# Fitting a helical minibinder to a STAS domain surface

A protein surface that mixes oily side chains with positive charges poses a double problem. A binder must cover the hydrocarbon closely enough to exclude water, while leaving the charges solvated or paired. The target here, a STAS domain-containing protein from Cytophagales, presented such a surface to an 81-residue minibinder.

Target sequence: MTNKVEIAQDHLLSKSCIKFTFHGKFTTEVCHQAVVEFNKKFQNSPAPFNFLWDCTPMAGFDLAARKEWITFLQSLEGKLGKVNVISDNIVTRGSARLLLKLFGLEGEVYKNYEEILQDKKGVNLNAA

Starting binder sequence: QDDIDDELEARLDRLEEMFERDIRKLREEAEKEGPNLGGKGRRRYPFSVEYLERKFELLEKFWELMDDLEKEAAKLLKAKQ

A model of the two together, with the target as the first chain:
């Protein structure tokens, strides 16, 4: 298993976002590399940054890495838009919800992509 | 498995309620300490740093509780088999 974070421009419900895909264990080394890559690719991109954190392939994370990630988010204060999170792991979803609430980030935590689509377009599914 | 998932969600909801109460208390304490009316912007920095550190402590507390819950749930699943 390769520990890494993939970062790419993407779309969620027809809106531009920056997608982070967390593979394997989220260590301080992986976190540092992710921050460097984000700055390299998106440092000059216009704010606000809308994030999608896809944690489905994540196998775990270290406390130190979580602290470093929060430091990164603080460096983006005033530039963040929505932060949406996907994980099939109850602990990861709970951790993400606490983080979003504590830092006042706008966004939601979902089990999978289907839940996002249903939440944002729920009227369409019920109209069937 | 659905019964286990329902129990985990209920316990997670309770942990989130406890977190909300603790966040509210932390915010209230910070507001009592916050405005010393010196008119100097630099004074806000010390309050912000200490408030952030307390936020980290609260988050770590609840992350540990979440990890414990997951471990307990894993034991329950194995015990049923």
């Amino acid at each position: 298993m390769t520990n890494k974070v993939e970062i790419a421009q993407d779309h969620l419900l027809s809106k531009s976002c920056i997608k982070f895909t967390f593979h394997g264990k989220f260590t301080t080394e992986v976190c540092h590399q992710a921050v460097v890559e984000f700055n390299k690719k998106f440092q000059n991109s216009p704010a606000p940054f809308n994030f999608l954190w896809d944690c489905t392939p994540m196998a775990g994370f270290d406390l130190a890495a979580r602290k470093e990630w929060i430091t990164f988010l603080q460096s983006l204060e005033g530039k963040l838009g929505k932060v949406n999170v996907i994980s099939d792991n109850i602990v990861t979803r709970g951790s993400a919800r606490l983080l979003l609430k504590l830092f006042g980030l706008e966004g939601e935590v979902y089990k999978n992509y289907e839940e996002i689509l249903q939440d944002k377009k729920g009227v369409n599914l019920n109209a069937a | 498995q659905d019964d286990i998932d329902d129990e985990l969600e209920a316990r997670l909801d309770r942990l989130e309620e406890m977190f909300e109460r603790d966040i509210r208390k932390l915010r209230e304490e910070a507001e009592k300490e916050g405005p010393n009316l010196g008119g100097k912007g630099r004074r806000r920095y010390p309050f912000s740093v200490e408030y952030l550190e307390r936020k980290f402590e609260l988050l770590e507390k609840f992350w540990e509780l979440m990890d414990d819950l997951e471990k307990e749930a894993a034991k329950l699943l194995k015990a049923k088999q």

All structures and binding effects described here were computed, and none was measured.

The site was mostly helical, with the target's Ile90, Val91, Leu98 and Leu102 lying among its basic Arg66, Lys67 and Lys101. Two binder helices lay against it. In each round, a script made swaps in the best design so far, called the working design, and the variant was compared with it.

## The middle of the interface

Round 1 put tyrosine in place of Phe62 and phenylalanine in place of Trp63, both on binder helix 2. Phe62 had touched the target's Leu98, and Trp63 its Leu63, Arg66 and Ser95. As modeled, the pair enhanced binding, and the variant became the working design. The pose shifted: Tyr62 only grazed the target's Leu98, while Phe63 met its Arg66, Ile70, Ser95, Leu98 and Leu99. The smaller ring may have fitted better among these side chains, although neither swap was tested alone.

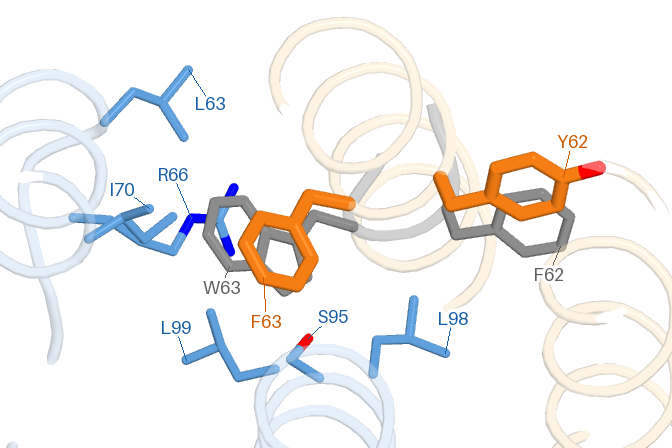
Phenylalanine in place of Trp63 and tyrosine in place of Phe62, with old side chains gray, new ones orange and target residues, including Arg66, Ile70 and Leu98, blue. In every panel, a dashed line is a polar contact in that particular model; a bond that most other predictions lack is treated as absent in the text.

Round 2 placed glutamine at Glu16, on helix 1, and valine at Leu59, on helix 2. Glu16 had rested on the target's Arg97 and Leu98, and Leu59 on its Ile70, Leu98 and Leu102. These swaps seemed to leave predicted affinity far lower, and they were discarded. No reliable placement of the binder emerged. Losing an acid near basic residues could have mattered, as could valine's poor suitability for helices.

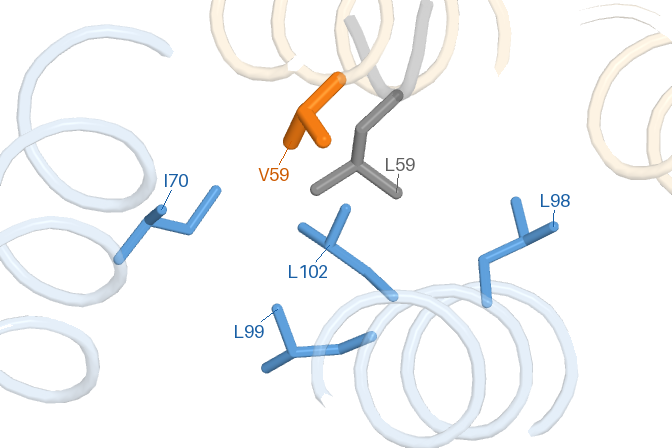
Valine in place of Leu59, with the target's Ile70, Leu98, Leu99 and Leu102.

Round 3 substituted leucine for Phe19, glutamate for Lys55 and arginine for Met66. Phe19, on helix 1, had covered the target's Leu98 and Leu102; on helix 2, Lys55 had met its Leu102, and Met66 its Gly94 and Leu98. With these in place, the binder was predicted to fall far short of the working design, which stood. The pose was uncertain, but arginine plausibly brought an unwelcome charge to a largely nonpolar patch.

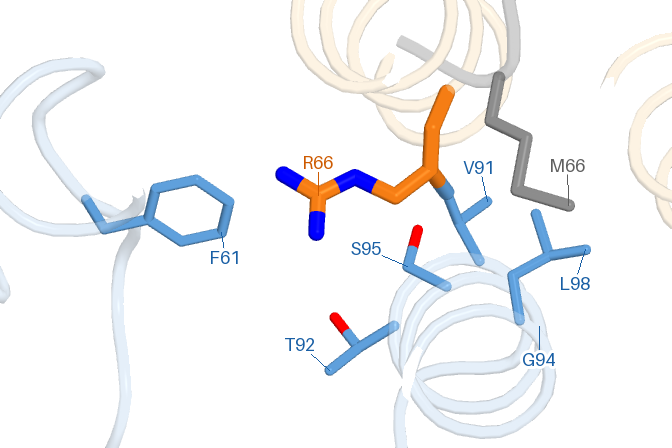
Arginine in place of Met66, with target residues including Val91, Gly94 and Leu98.

Round 4 introduced valine in place of Phe19, glutamate in place of Phe63 and phenylalanine in place of Met66, all of which had touched the target's Leu98. The computed outcome was essentially no change, and the swaps were not kept. Val19 lost the target's Leu102, Glu63 formed a salt bridge with its Arg66, and Phe66 covered its Gly94, Ser95 and Leu98. The new ring and ion pair may have offset the lost packing.

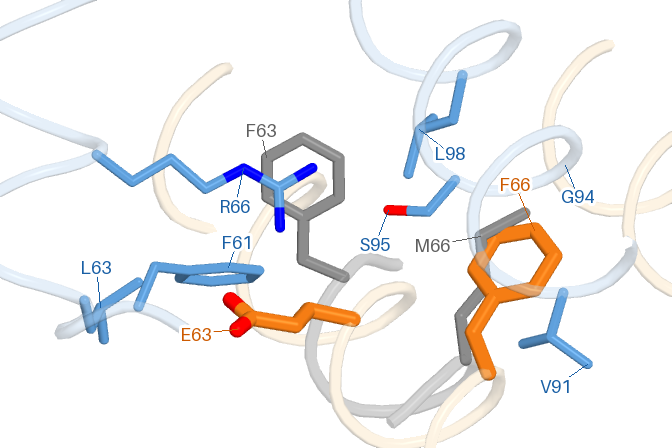
Glutamate in place of Phe63 and phenylalanine in place of Met66, with target residues including Phe61, Arg66 and Leu98.

## Helix 2 and the target's leucines

Round 5 put methionine in place of Phe56, which had touched the target's Ile70, and alanine in place of Leu59, which had touched its Ile70, Leu98 and Leu102. The pair appeared beneficial to predicted binding and was carried forward. Met56 reached the target's Lys67 and Ile70, while Ala59 retained only its Leu102. Elsewhere, the binder's Tyr62 settled onto the target's Leu98. Less bulk may have eased the fit, and alanine, unlike the valine tried earlier, favors a helix.

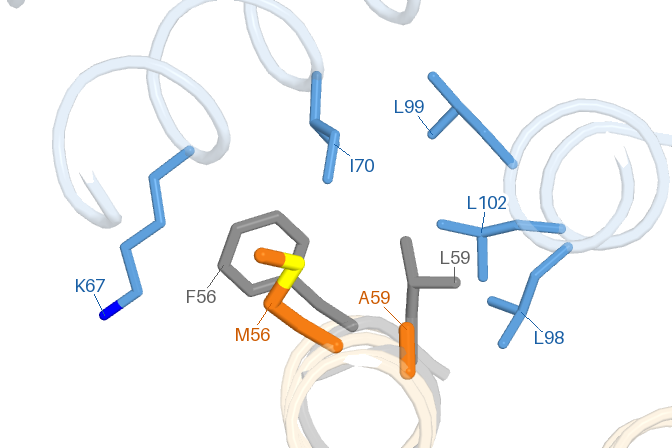
Alanine in place of Leu59 and methionine in place of Phe56, with target residues including Lys67, Ile70 and Leu102.

Round 6 placed leucine at both Phe19 and Phe63, and aspartate at Glu60. Both rings had met the target's Leu98, and Glu60 had paired with its Lys67. With these swaps applied, binding was expected to stay about level, so the working design remained. Asp60 kept the salt bridge, the binder's Leu19 touched only the target's Leu98, and its Leu63 turned to the target's Leu63, Arg66, Lys67 and Ile70. Repacking may have compensated for the missing rings.

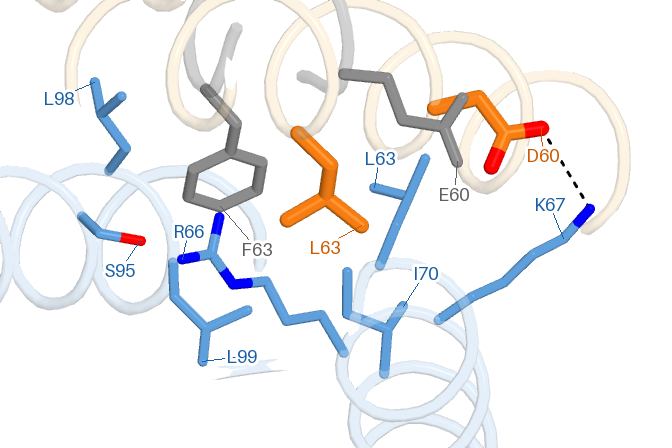
Leucine in place of Phe63 and aspartate in place of Glu60, with target residues including Arg66, Lys67 and Ile70.

Round 7 put lysine in place of Phe19, which had covered the target's Leu98, Lys101 and Leu102, and aspartate in place of Phe63, which had met its Arg66, Ser95, Leu98 and Leu99. The modeled pair severely impaired binding and was dropped. No dependable pose was found. Charging both positions probably left the leucines poorly covered, and this variant lacked the added ring that had accompanied glutamate in round 4.

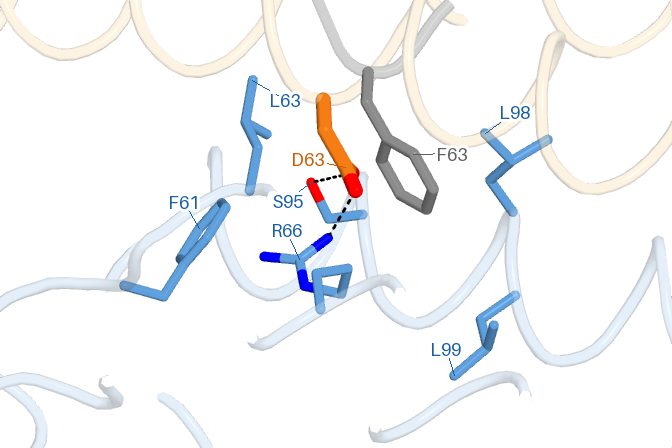
Aspartate in place of Phe63, with target residues including Arg66, Leu98 and Leu99.

## The rim near the target's Ile90 and Val91

Round 8 tried valine in place of Phe19, the ring on the target's Leu98, Lys101 and Leu102, and methionine in place of Glu70, which had leaned on its Val91 from helix 2. Predicted affinity came out lower, and neither swap was retained. Met70 added the target's Phe61, but Val19 lost its Lys101, and the binder's Lys55, Ala59 and Phe63 lost contacts with the target's leucines. Looser central packing may have outweighed the gain at the rim.

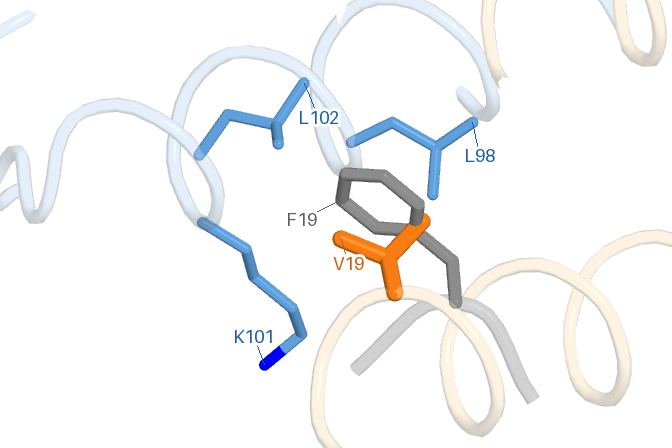
Valine in place of Phe19, with the target's Leu98, Lys101 and Leu102.

Round 9 substituted isoleucine for Leu8, tyrosine for Glu20 and leucine for Glu70. Leu8 had touched the target's Ile90 and Val91, Glu20 its Lys101, and Glu70 its Val91. So altered, the binder greatly underperformed the working design in the prediction and was set aside. Its position could not be established. Removing two acids from beside a basic surface was one possible cause.

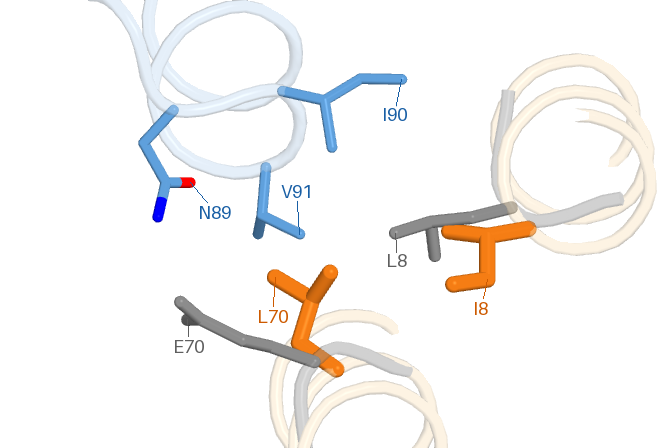
Leucine in place of Glu70 and isoleucine in place of Leu8, laid onto the earlier design's pose, with the target's Asn89, Ile90 and Val91.

Round 10 brought glutamine in place of Glu9, aspartate in place of Glu60 and aspartate in place of Tyr62. The old residues had met the target's Ile90, Lys67 and Leu98, respectively. The computed result was a steep decline, and the working design was unchanged. The variant had no trustworthy pose. Since Asp60 had been tolerated in round 6, suspicion fell more on the other swaps, particularly the charge placed beside the target's Leu98.

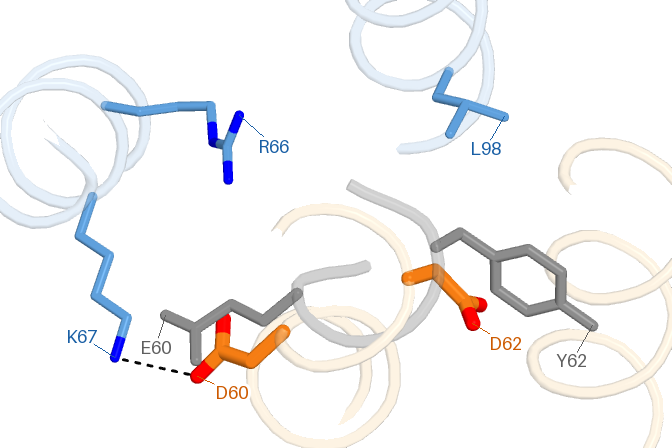
Aspartate in place of both Glu60 and Tyr62, with the target's Arg66, Lys67 and Leu98.

## The flank near the target's Lys101 and Leu102

Round 11 put lysine in place of Ser48, which had no lasting target contact, and leucine in place of Met56, which had rested on the target's Lys67 and Ile70. The swaps appeared to benefit modeled binding and entered the working design. Lys48 also made no lasting contact, and Leu56 only brushed the target's Ile70, Gln74 and Leu102. These contacts did not explain the gain.

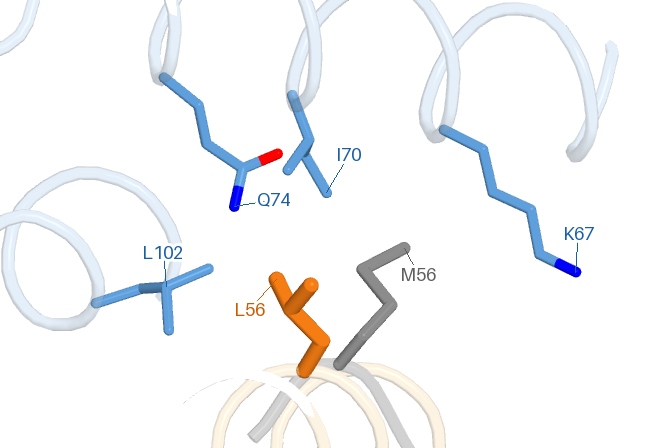
Leucine in place of Met56, with the target's Lys67, Ile70, Gln74 and Leu102.

Round 12 placed aspartate at Glu20, tryptophan at Leu56 and glutamine at Glu70. Glu20 had paired with the target's Lys101, Leu56 had brushed its Ile70, Gln74 and Leu102, and Glu70 had touched its Val91 and hydrogen-bonded to its Asn89. With these applied, expected binding was sharply reduced, and the variant was abandoned. Asp20 kept the salt bridge, Trp56 lay on the target's Lys67 and Ile70, and Gln70 lost the hydrogen bond. The added bulk or the lost charge could have been responsible.

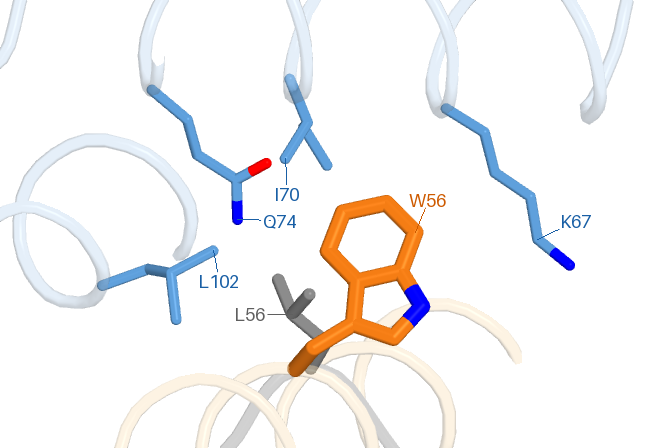
Tryptophan in place of Leu56, with the target's Lys67, Ile70, Gln74 and Leu102.

Round 13 altered helix 1, with arginine in place of Asp5, leucine in place of Phe19 and aspartate in place of Glu20. Asp5 had touched the target's Ile90, Phe19 its Leu98, Lys101 and Leu102, and Glu20 its Lys101. As modeled, the combination badly impaired binding and was not adopted. Arg5 scarcely reached the target's Ile90, and neither Leu19 nor Asp20 packed against its Lys101, although the salt bridge survived. Shorter side chains perhaps left that lysine's hydrocarbon stem less well covered.

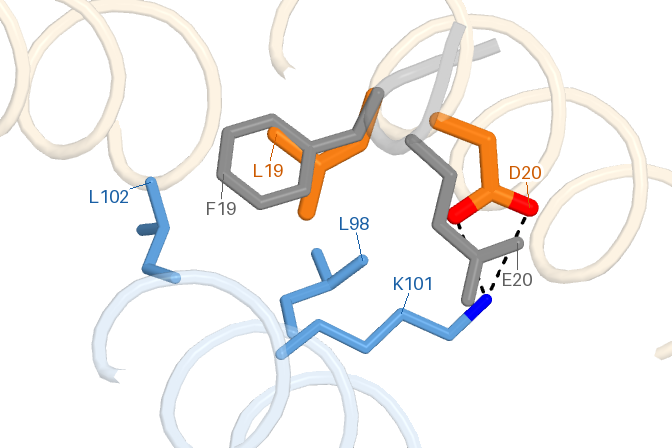
Leucine in place of Phe19 and aspartate in place of Glu20, with the target's Leu98, Lys101 and Leu102.

Round 14 combined tryptophan in place of Leu56, which had lightly touched the target's Ile70, Gln74 and Leu102, with alanine in place of Lys78, which had no steady contact. The pair seemed to leave computed affinity lower and was discarded. Trp56 rested on the target's Ile70, while Ala78 stayed clear. Tryptophan, possibly too bulky here, was the likelier cause because only it met the target.

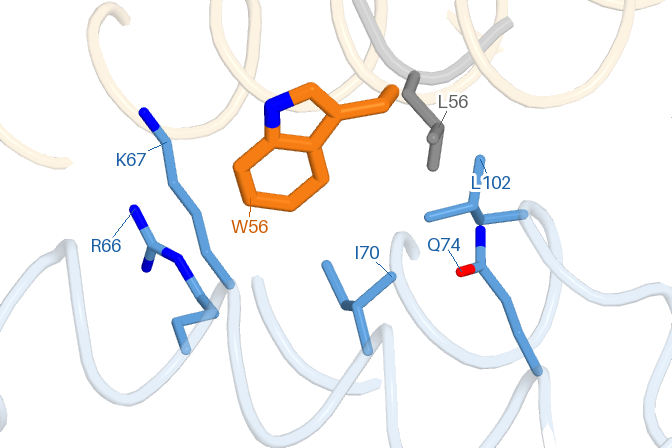
Tryptophan in place of Leu56, with target residues including Ile70, Gln74 and Leu102.

Round 15 put leucine in place of Phe19, on the target's Leu98, Lys101 and Leu102, and glutamine in place of Glu70, beside its Asn89 and Val91. This binder was predicted to trail the working design by a wide margin, so neither swap stayed. Leu19 and the binder's Ala59 both lost the target's Leu102, and Gln70 lacked the hydrogen bond. Leucine at 19 had been tolerated in round 6, so its cost presumably depended on the accompanying swaps.

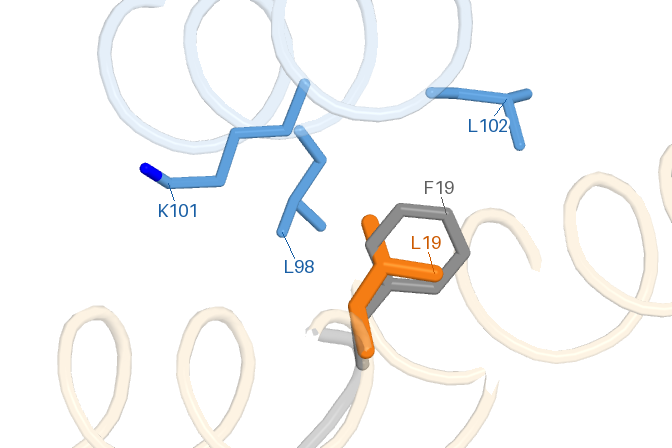
Leucine in place of Phe19, with the target's Leu98, Lys101 and Leu102.

## Packing along both helices

Round 16 introduced isoleucine in place of Lys55, which had lain against the target's Leu102, and tryptophan in place of Leu56, which had skimmed its Ile70, Gln74 and Leu102. The predicted outcome was a large decline, and the working design held. The pose moved, with Ile55 still on the target's Leu102 and Trp56 against its Arg66, Lys67 and Ile70. The large ring may have displaced the helix.

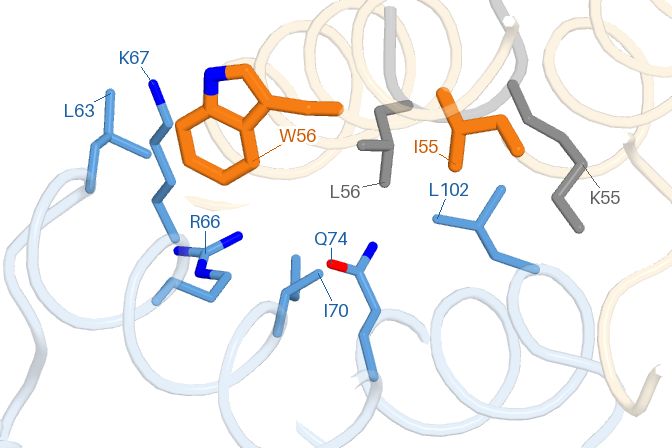
Tryptophan in place of Leu56 and isoleucine in place of Lys55, with target residues including Arg66, Lys67, Ile70 and Leu102.

Round 17 placed arginine at Glu9, asparagine at Leu12 and alanine at Leu56. Glu9 had grazed the target's Ile90, Leu12 had covered its Ile90 and Val91, and Leu56 had brushed its Ile70, Gln74 and Leu102. The swaps appeared highly detrimental to modeled binding and were dropped. No credible pose remained. Polar asparagine probably suited the oily patch poorly, and arginine added positive charge near a basic surface.

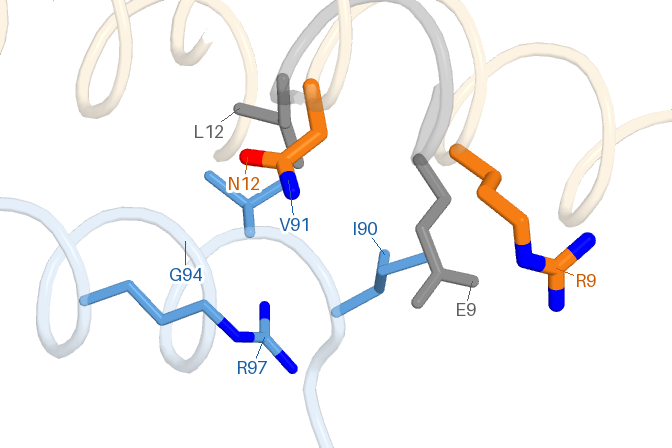
Asparagine in place of Leu12 and arginine in place of Glu9, with the target's Ile90, Val91, Gly94 and Arg97.

Round 18 put valine in place of Phe47 and alanine in place of both Met66 and Lys78. Only Met66 had steadily touched the target, at its Gly94, Ser95 and Leu98. With these applied, binding was expected to be enhanced, and all three were kept. Ala66 lightly met the target's Val91, Ser95 and Leu98, the binder's Leu12 gained the target's Gly94, and Glu70 lost its hydrogen bond. A smaller residue may have allowed a closer approach, though the swaps at 47 and 78 could have acted indirectly.

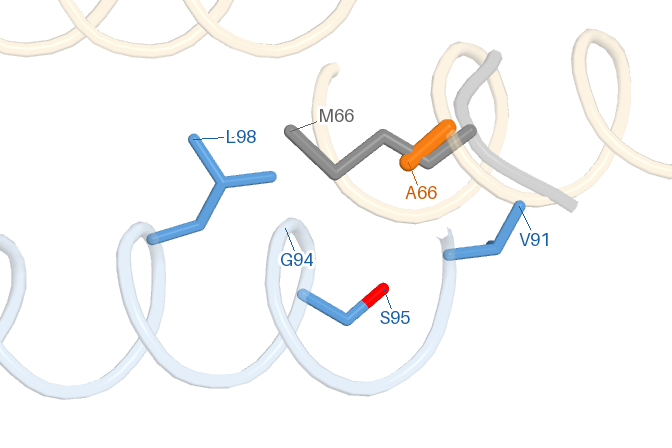
Alanine in place of Met66, with the target's Val91, Gly94, Ser95 and Leu98.

## What the target asks of a binder

The round 18 design was the best overall, with a confidently modeled interface and far better predicted binding than the start. It carried Val47, Lys48, Leu56, Ala59, Tyr62, Phe63, Ala66 and Ala78.

Final binder sequence: QDDIDDELEARLDRLEEMFERDIRKLREEAEKEGPNLGGKGRRRYPVKVEYLERKLELAEKYFELADDLEKEAAKLLAAKQ

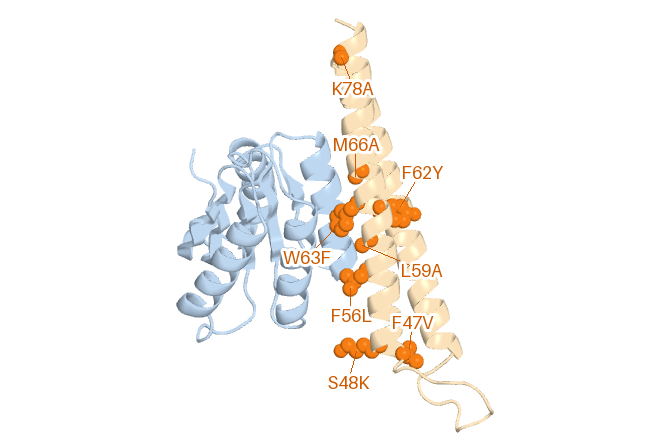
The whole final complex, with the target pale blue, the binder pale orange and side chains that differ from the start as orange spheres.

Because swaps always came in groups, the lessons for single positions remained inferences. The predictions favored nonpolar cover for the target's oily residues: binder Leu8 and Leu12 on its Ile90 and Val91, Phe19 on its Leu98, Lys101 and Leu102, and Phe63 among its Arg66, Ile70, Leu98 and Leu99. Replacing those rings at best broke even. On helix 2, they favored modest bulk, with leucine at 56 and alanine at 59 and 66, alongside Lys55, which hydrogen-bonded to the backbone of the target's Leu102.

Around this core, the predictions favored acids facing the target's bases: binder Glu9 with its Arg93, Glu16 and Glu20 with its Lys101, and Asp67 with its Arg66. Every variant that replaced the binder's Glu20 or Glu70 fared worse. The choices to avoid, on this computed evidence, were tryptophan at 56, a polar residue at 12, charges at 19, 62 or 66, and the removal of acids from the rim.